Student: The target is a zonular occludens toxin domain-containing protein from Pseudomonas aeruginosa: MLYLRTGLPGAGKTLNAIREIDLEHQPDPDDPTKRLHKDPDNPDLPPRTVYYYGIPDMKLDRLKSKWVEFETPEEWFNLPDGSVIVIDEAQRVFGNDGTRARPEKVTRFETHRHQGLDIHLITQHPSLLCTPVRKLVGWIRRISASTSRRRCTRTSRSRPAT

The starting design is an 84-residue minibinder: NPEPSPDADGLVLYAAAEHGGKEVDVELYFTAEEEAFIRRHLSSATRQELFDRTNAEYEKIVGKIKDPRAFLYRRVREFLAEKQ

Co-folded model of the target and the binder:
């Protein structure tokens, strides 16, 4: 699954992403071959390794799940099947660069679910990503307190989606 | 479990379609209750299915109805109700 995680500078999108992914993939203390938070369709799935790029000063000793830094975000599709992948500042890897040919780092997003990969791209806004990648992003976790307050200038009426 | 923020944080389902040779986007926002349900009860495969259905429906209706967001949001809510 391809997820986007967004927020303005200083909104805490990266820290929120780390916390949520760590909670989702932590081992069950009663059976460490399984996750504490069961997948509804596949309850016996093992804890997954999280491969991360572009997060400085990670506090790995505070995490319950296994996190491994990788250095080649352009080759994300070569990571083990069933991995979780976190790429911070994703526009640096998948940003708009004009009319260049579509490299394998972009085209392989069309088949990522055949590898059992869950991919989390962290950037300020979806528009910073190149169109082919942005079209494949289905789910956005937005950290955007400032945006919500702009809409509530006179009253507490908030987002239109409710 | 995730820590929700009623004013700051949100889950969004993104849909895109081509209309008039251009990409046209829509964002579907969820309530805190709906977000909690999705995080707790929908697998990756089921979230992918919902995304694929929503985009297919948007392709069918883009440029044909006045409020595509409200239409798609209703369809998503029907899907979520089926998963309860």
């Amino acid at each position: 699954m391809l997820y986007l995680r967004t927020g303005l500078p200083g909104a805490g999108k990266t820290l929120n992403a780390i916390r949520e992914i760590d909670l989702e993939h932590q081992p069950d203390p009663d059976d460490p071959t399984k996750r504490l938070h069961k997948d509804p369709d596949n309850p016996d799935l093992p804890p997954r390794t999280v491969y991360y790029y572009g997060i400085p000063d990670m506090k790995l000793d505070r995490l319950k799940s296994k996190w491994v830094e990788f250095e080649t975000p352009e080759e994300w599709f070569n990571l083990p099947d069933g991995s979780v992948i976190v790429i911070d500042e994703a526009q640096r890897v998948f940003g708009n660069d004009g009319t260049r040919a579509r490299p394998e780092k972009v085209t392989r997003f069309e088949t990522h679910r055949h590898q059992g990969l869950d991919i989390h791209l962290i950037t300020q806004h979806p528009s910073l990503l190149c169109t082919p990648v942005r079209k494949l992003v289905g789910w956005i976790r937005r950290i955007s307190a400032s945006t919500s307050r702009r809409r509530c200038t006179r009253t507490s009426r908030s987002r239109p989606a409710t | 479990n995730p820590e929700p923020s009623p004013d700051a944080d949100g889950l969004v389902l993104y849909a895109a379609a081509e209309h008039g040779g251009k990409e046209v986007d829509v964002e579907l926002y969820f309530t805190a209750e709906e977000e909690a349900f999705i995080r707790r009860h929908l697998s990756s495969a089921t979230r992918q299915e919902l995304f694929d259905r929503t985009n297919a429906e948007y392709e069918k209706i883009v440029g044909k109805i006045k409020d595509p967001r409200a239409f798609l949001y209703r369809r998503v809510r029907e899907f979520l109700a089926e998963k309860q």

Where do they meet?

Tutor: The binder's first strand pairs with the target backbone from G138 to R142. Its hydrophobic side chains surround target W139, while acidic ones reach target R113, R134 and R141. All structures and outcomes here are computed, not measured. Each round is made on, and compared with, the best design so far, the reference.

Student: What does L13M do?

Tutor: It is predicted to be neutral, so the reference stays. L13, on the first strand, rests against target W139. Methionine is similarly hydrophobic, but its placement is uncertain.

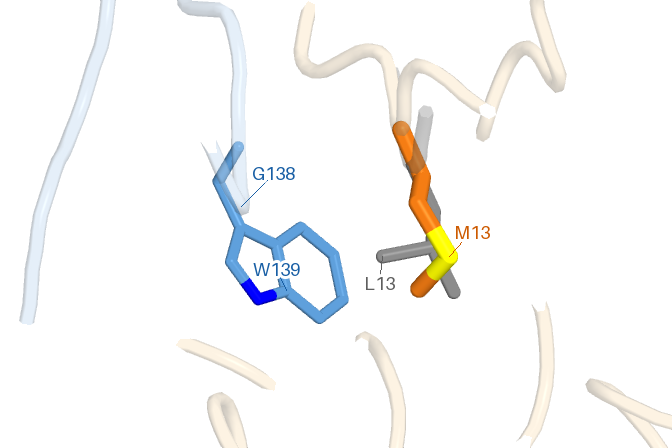
L13M beside target G138 and W139, with the old side chain gray, the new one orange and target residues blue. Throughout, dashed lines are the polar contacts of just the one model drawn; the text follows the consensus of the predictions, so the two can differ.

Student: And R47Y?

Tutor: Predicted affinity is lower. From the second helix, R47 hydrogen-bonds to target Y3 and lies against W139. A rigid ring may suit that space less well, though the variant has no reliable pose.

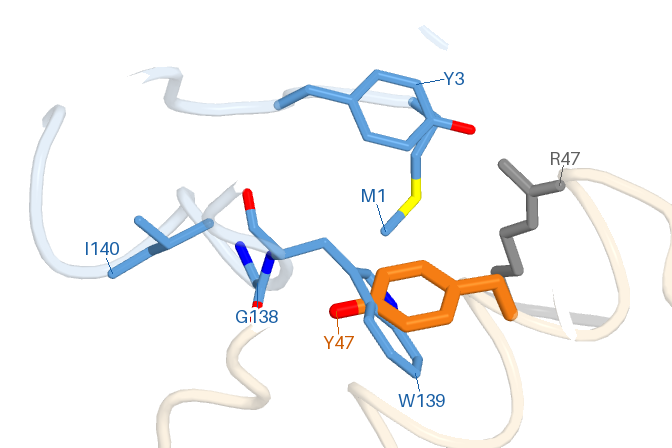
R47Y laid onto the reference pose, with target M1, Y3 and W139.

Student: What about D52N/R69Q?

Tutor: Computed binding goes down. D52, on the second helix, forms a salt bridge with target R113, while R69, on the third, has no stable partner. Losing the acid could explain it, but the replacements come together and their geometry is unsettled.

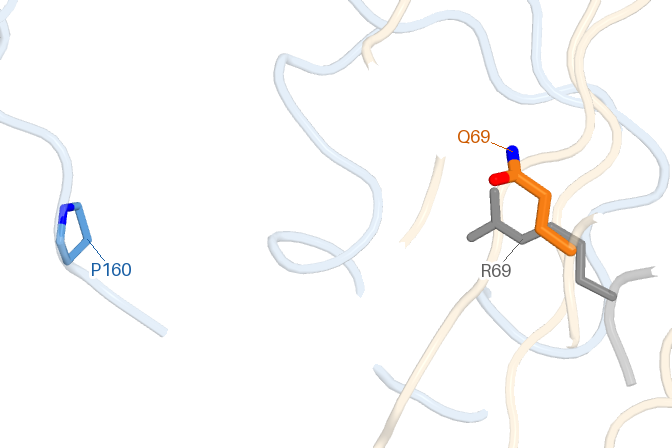
R69Q with target P160.

Student: How does L13K/R47Y fare?

Tutor: The pair is predicted to be deleterious. Both original residues touch target W139. The new arrangement is uncertain, and since R47Y is unfavorable alone, lysine's share is unknown.

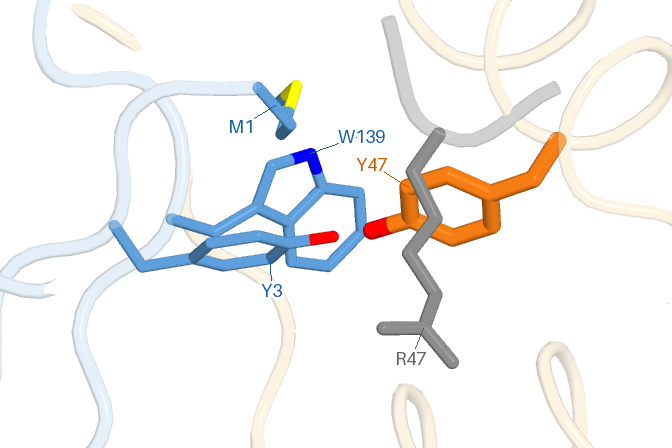
R47Y overlaid on the reference pose, near target M1, Y3 and W139.

Student: And A8L/R40K?

Tutor: Predicted affinity drops. Binder A8, in a loop, only grazes target S144, as first-helix R40 does target P40. These slight contacts don't explain the result, and the variant cannot be placed confidently.

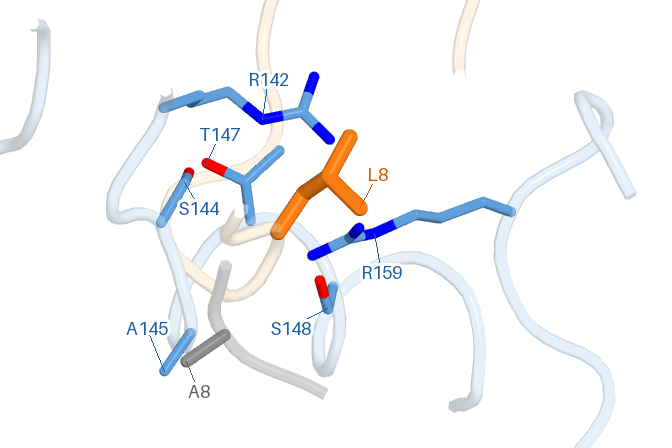
A8L laid onto the reference pose, with target R142, S144 and A145.

Student: What happens with N55L?

Tutor: Computed binding goes up sharply, and this becomes the reference. N55, on the second helix, has no lasting contact, and leucine just brushes target K135. Binder L13 gains packing against target G138, while binder Y14 loses a hydrogen bond to target R134. Leucine may stabilize the helix, but the contacts hardly explain so large a gain.

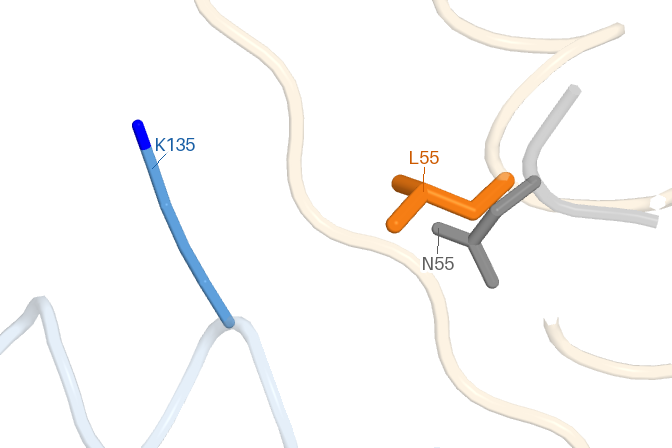
N55L with target K135.

Student: What about Y14A/E35A?

Tutor: Predicted affinity is much lower. First-strand Y14 lies against target P126, R134 and I140, and first-helix E35 pairs with target R141. No dependable pose emerges, but alanines would give up both ring and charge, and either loss could matter.

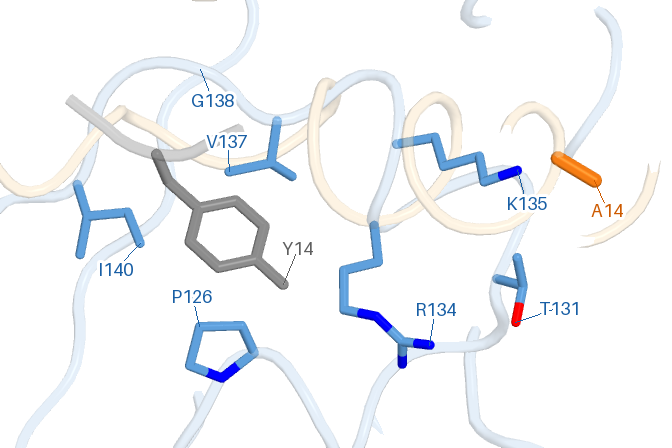
Y14A overlaid on the reference pose, with target P126, R134 and I140.

Student: And E27F/R39D?

Tutor: This round is predicted to be beneficial, and both replacements are kept. On the second strand, E27 has no steady partner, whereas phenylalanine reaches target P126. On the first helix, R39 pairs with target E20 but sits near the like-charged R141; aspartate forms a salt bridge with that arginine instead. Added packing, better charge matching or both may be responsible.

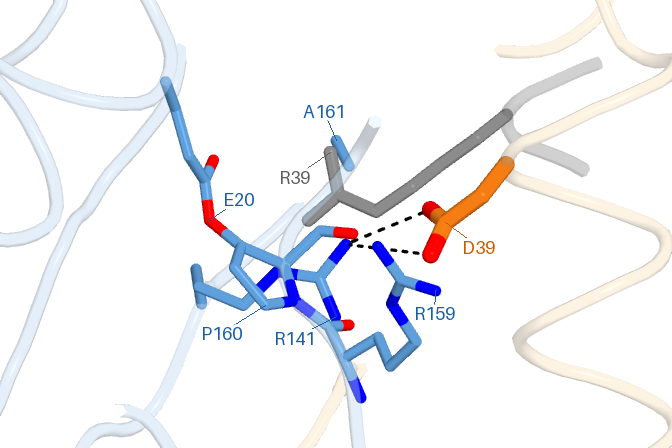
R39D with target E20 and R141.

Student: What does A16Y/Y29T do?

Tutor: Predicted affinity is higher, and both join the reference. First-strand A16 touches only target K135, while tyrosine spreads across T131, R134 and K135. Binder Y14 and D25 gain polar contacts with target R134, and binder E23 with target T131. Loop position 29 skims target R142 either way, so the new tyrosine seems the likelier contributor, though it isn't tested alone.

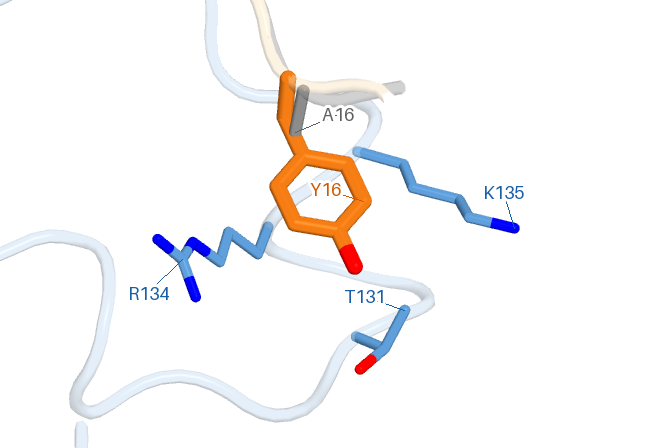
A16Y with target T131, R134 and K135.

Student: How about R40E/D52W?

Tutor: Computed binding falls steeply. Glutamate finds target R159, but tryptophan trades the salt bridge with target R113 for a glancing touch on L136. Binder A8 and D9 also lose contacts. Both rounds that remove D52 fare worse, suggesting its charge matters, although neither isolates it.

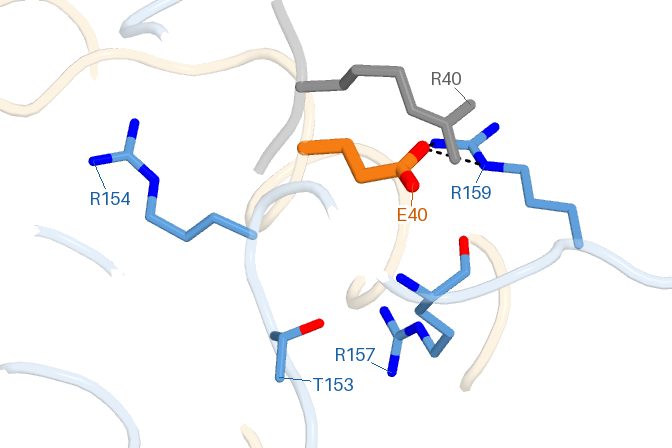
R40E with target R154, R157 and R159.

Student: And Y16E/E35Y?

Tutor: That is predicted to be strongly deleterious. It removes the ring covering target T131, R134 and K135, and the acid facing R141. The pose is unresolved, but ring and charge apparently cannot trade places.

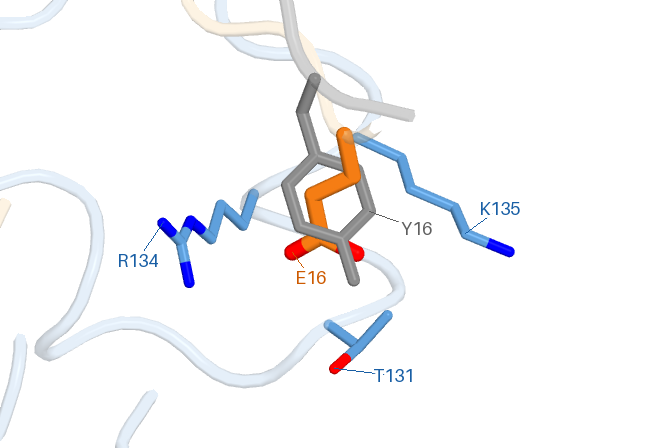
Y16E laid onto the reference pose, with target T131, R134 and K135.

Student: What comes of D9E/F51L?

Tutor: Predicted affinity is far lower. Loop residue D9 hydrogen-bonds to target S144; the longer glutamate loses those bonds and pairs with target R150. Second-helix F51 covers target L136, V137 and G138, whereas leucine meets G138 and W139. Charge and hydrophobic character are preserved, so shape probably matters at one or both positions.

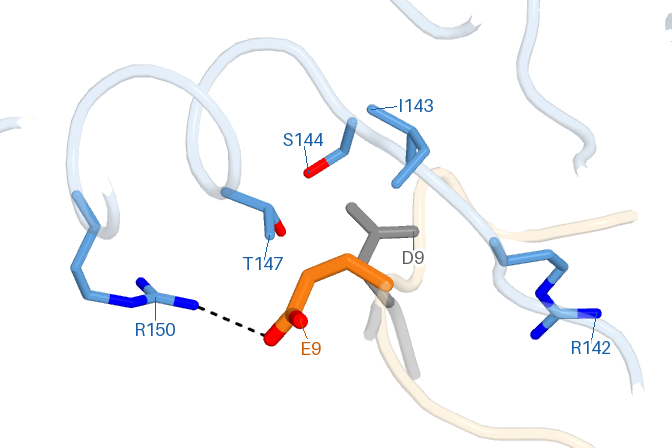
D9E with target I143, S144 and R150.

Student: And F30E?

Tutor: Computed binding goes down a long way. F30, in a loop, belongs to the hydrophobic cluster around target W139. A charge probably suits that environment poorly, though the variant's structure is uncertain.

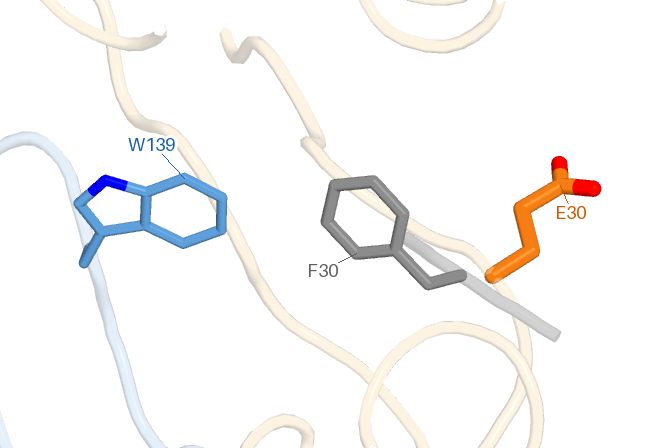
F30E overlaid on the reference pose, with target W139.

Student: What about V12F/R47H?

Tutor: The predicted loss in affinity is large. First-strand position 12 keeps its backbone bond to target I140, but its packing moves from target R142 to I140. Histidine keeps target W139 and contacts Y3 instead of M1. The binder shifts and its A8 and D9 lose contacts, perhaps because one or both new rings fit poorly.

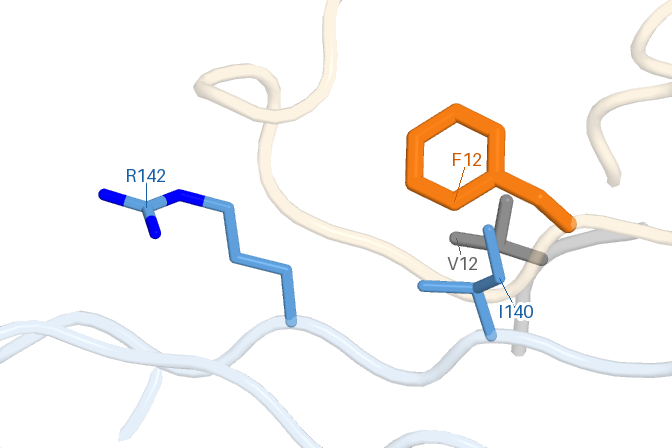
V12F with target I140 and R142.

Student: How does L13V do?

Tutor: It is predicted to be highly deleterious. L13 now lies against target G138 and W139. Valine cannot be placed reliably, but since methionine is tolerated in the starting design, the shorter, beta-branched side chain may lack the reach.

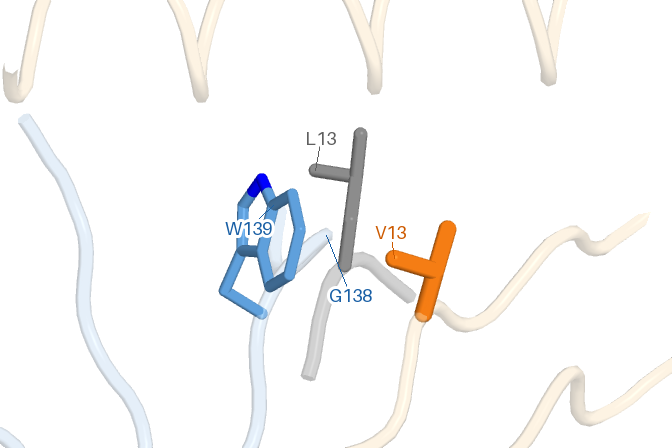
L13V with target G138 and W139.

Student: And I38W/S43N?

Tutor: Predicted affinity falls markedly. First-helix I38 touches target W139, and loop residue S43 hydrogen-bonds to target D41. Larger side chains might crowd either spot, but there is no trustworthy pose to show it.

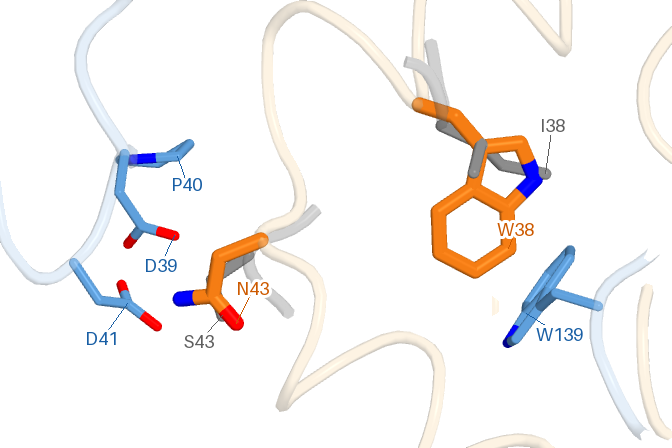
I38W/S43N laid onto the reference pose, with target D41 and W139.

Student: What does E23I do?

Tutor: Computed binding goes down. Second-strand E23 hydrogen-bonds to target T131 and forms a salt bridge with R134; isoleucine merely rests against that arginine. Contacts elsewhere rearrange, with losses at binder D9, and the new ones apparently fail to compensate.

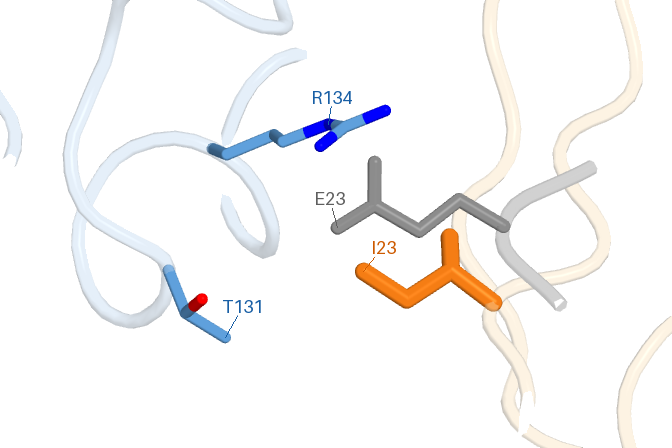
E23I with target T131 and R134.

Student: And D7W?

Tutor: Predicted affinity is lower. Loop residue D7 lightly touches target R142, whereas tryptophan finds no steady partner. Binder P6 loses its backbone hydrogen bond to that arginine, suggesting a disturbed loop.

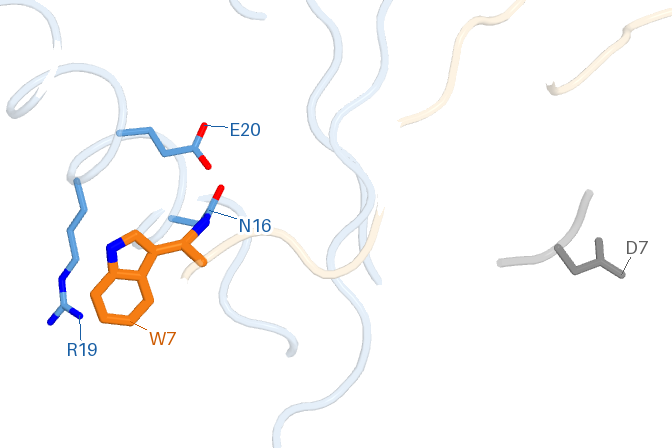
D7W with the earlier binder laid onto the new pose, showing target N16, R19 and E20.

Student: Which design comes out best?

Tutor: The one carrying A16Y/E27F/Y29T/R39D/N55L, with a confidently modelled interface and much higher predicted affinity than the start: NPEPSPDADGLVLYAYAEHGGKEVDVFLTFTAEEEAFIDRHLSSATRQELFDRTLAEYEKIVGKIKDPRAFLYRRVREFLAEKQ

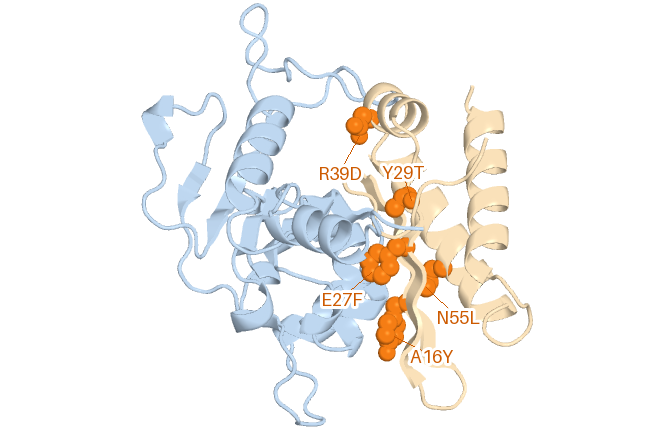
The final complex, target pale blue and binder pale orange, with side chains that differ from the start as orange spheres.

Student: So what does this target want from a binder?

Tutor: The predictions favor a strand paired to the target backbone through binder G10, V12 and Y14, with target W139 enclosed by binder L11, L13, F30, I38, R47 and L50, and F51 alongside. They favor aromatics at binder positions 14, 16 and 27, over the target surface from P126 to K135, and leucine at binder position 55. Acids suit the target's arginines: binder E23 and D25 face R134, E35 and D39 face R141, and D52 faces R113. Many of these preferences rest on contacts or paired replacements alone. The predictions argue against a charge at binder position 30, valine at 13, tyrosine at 47, losing the acid at 23, and disturbing the loop that runs along target R142 to S144.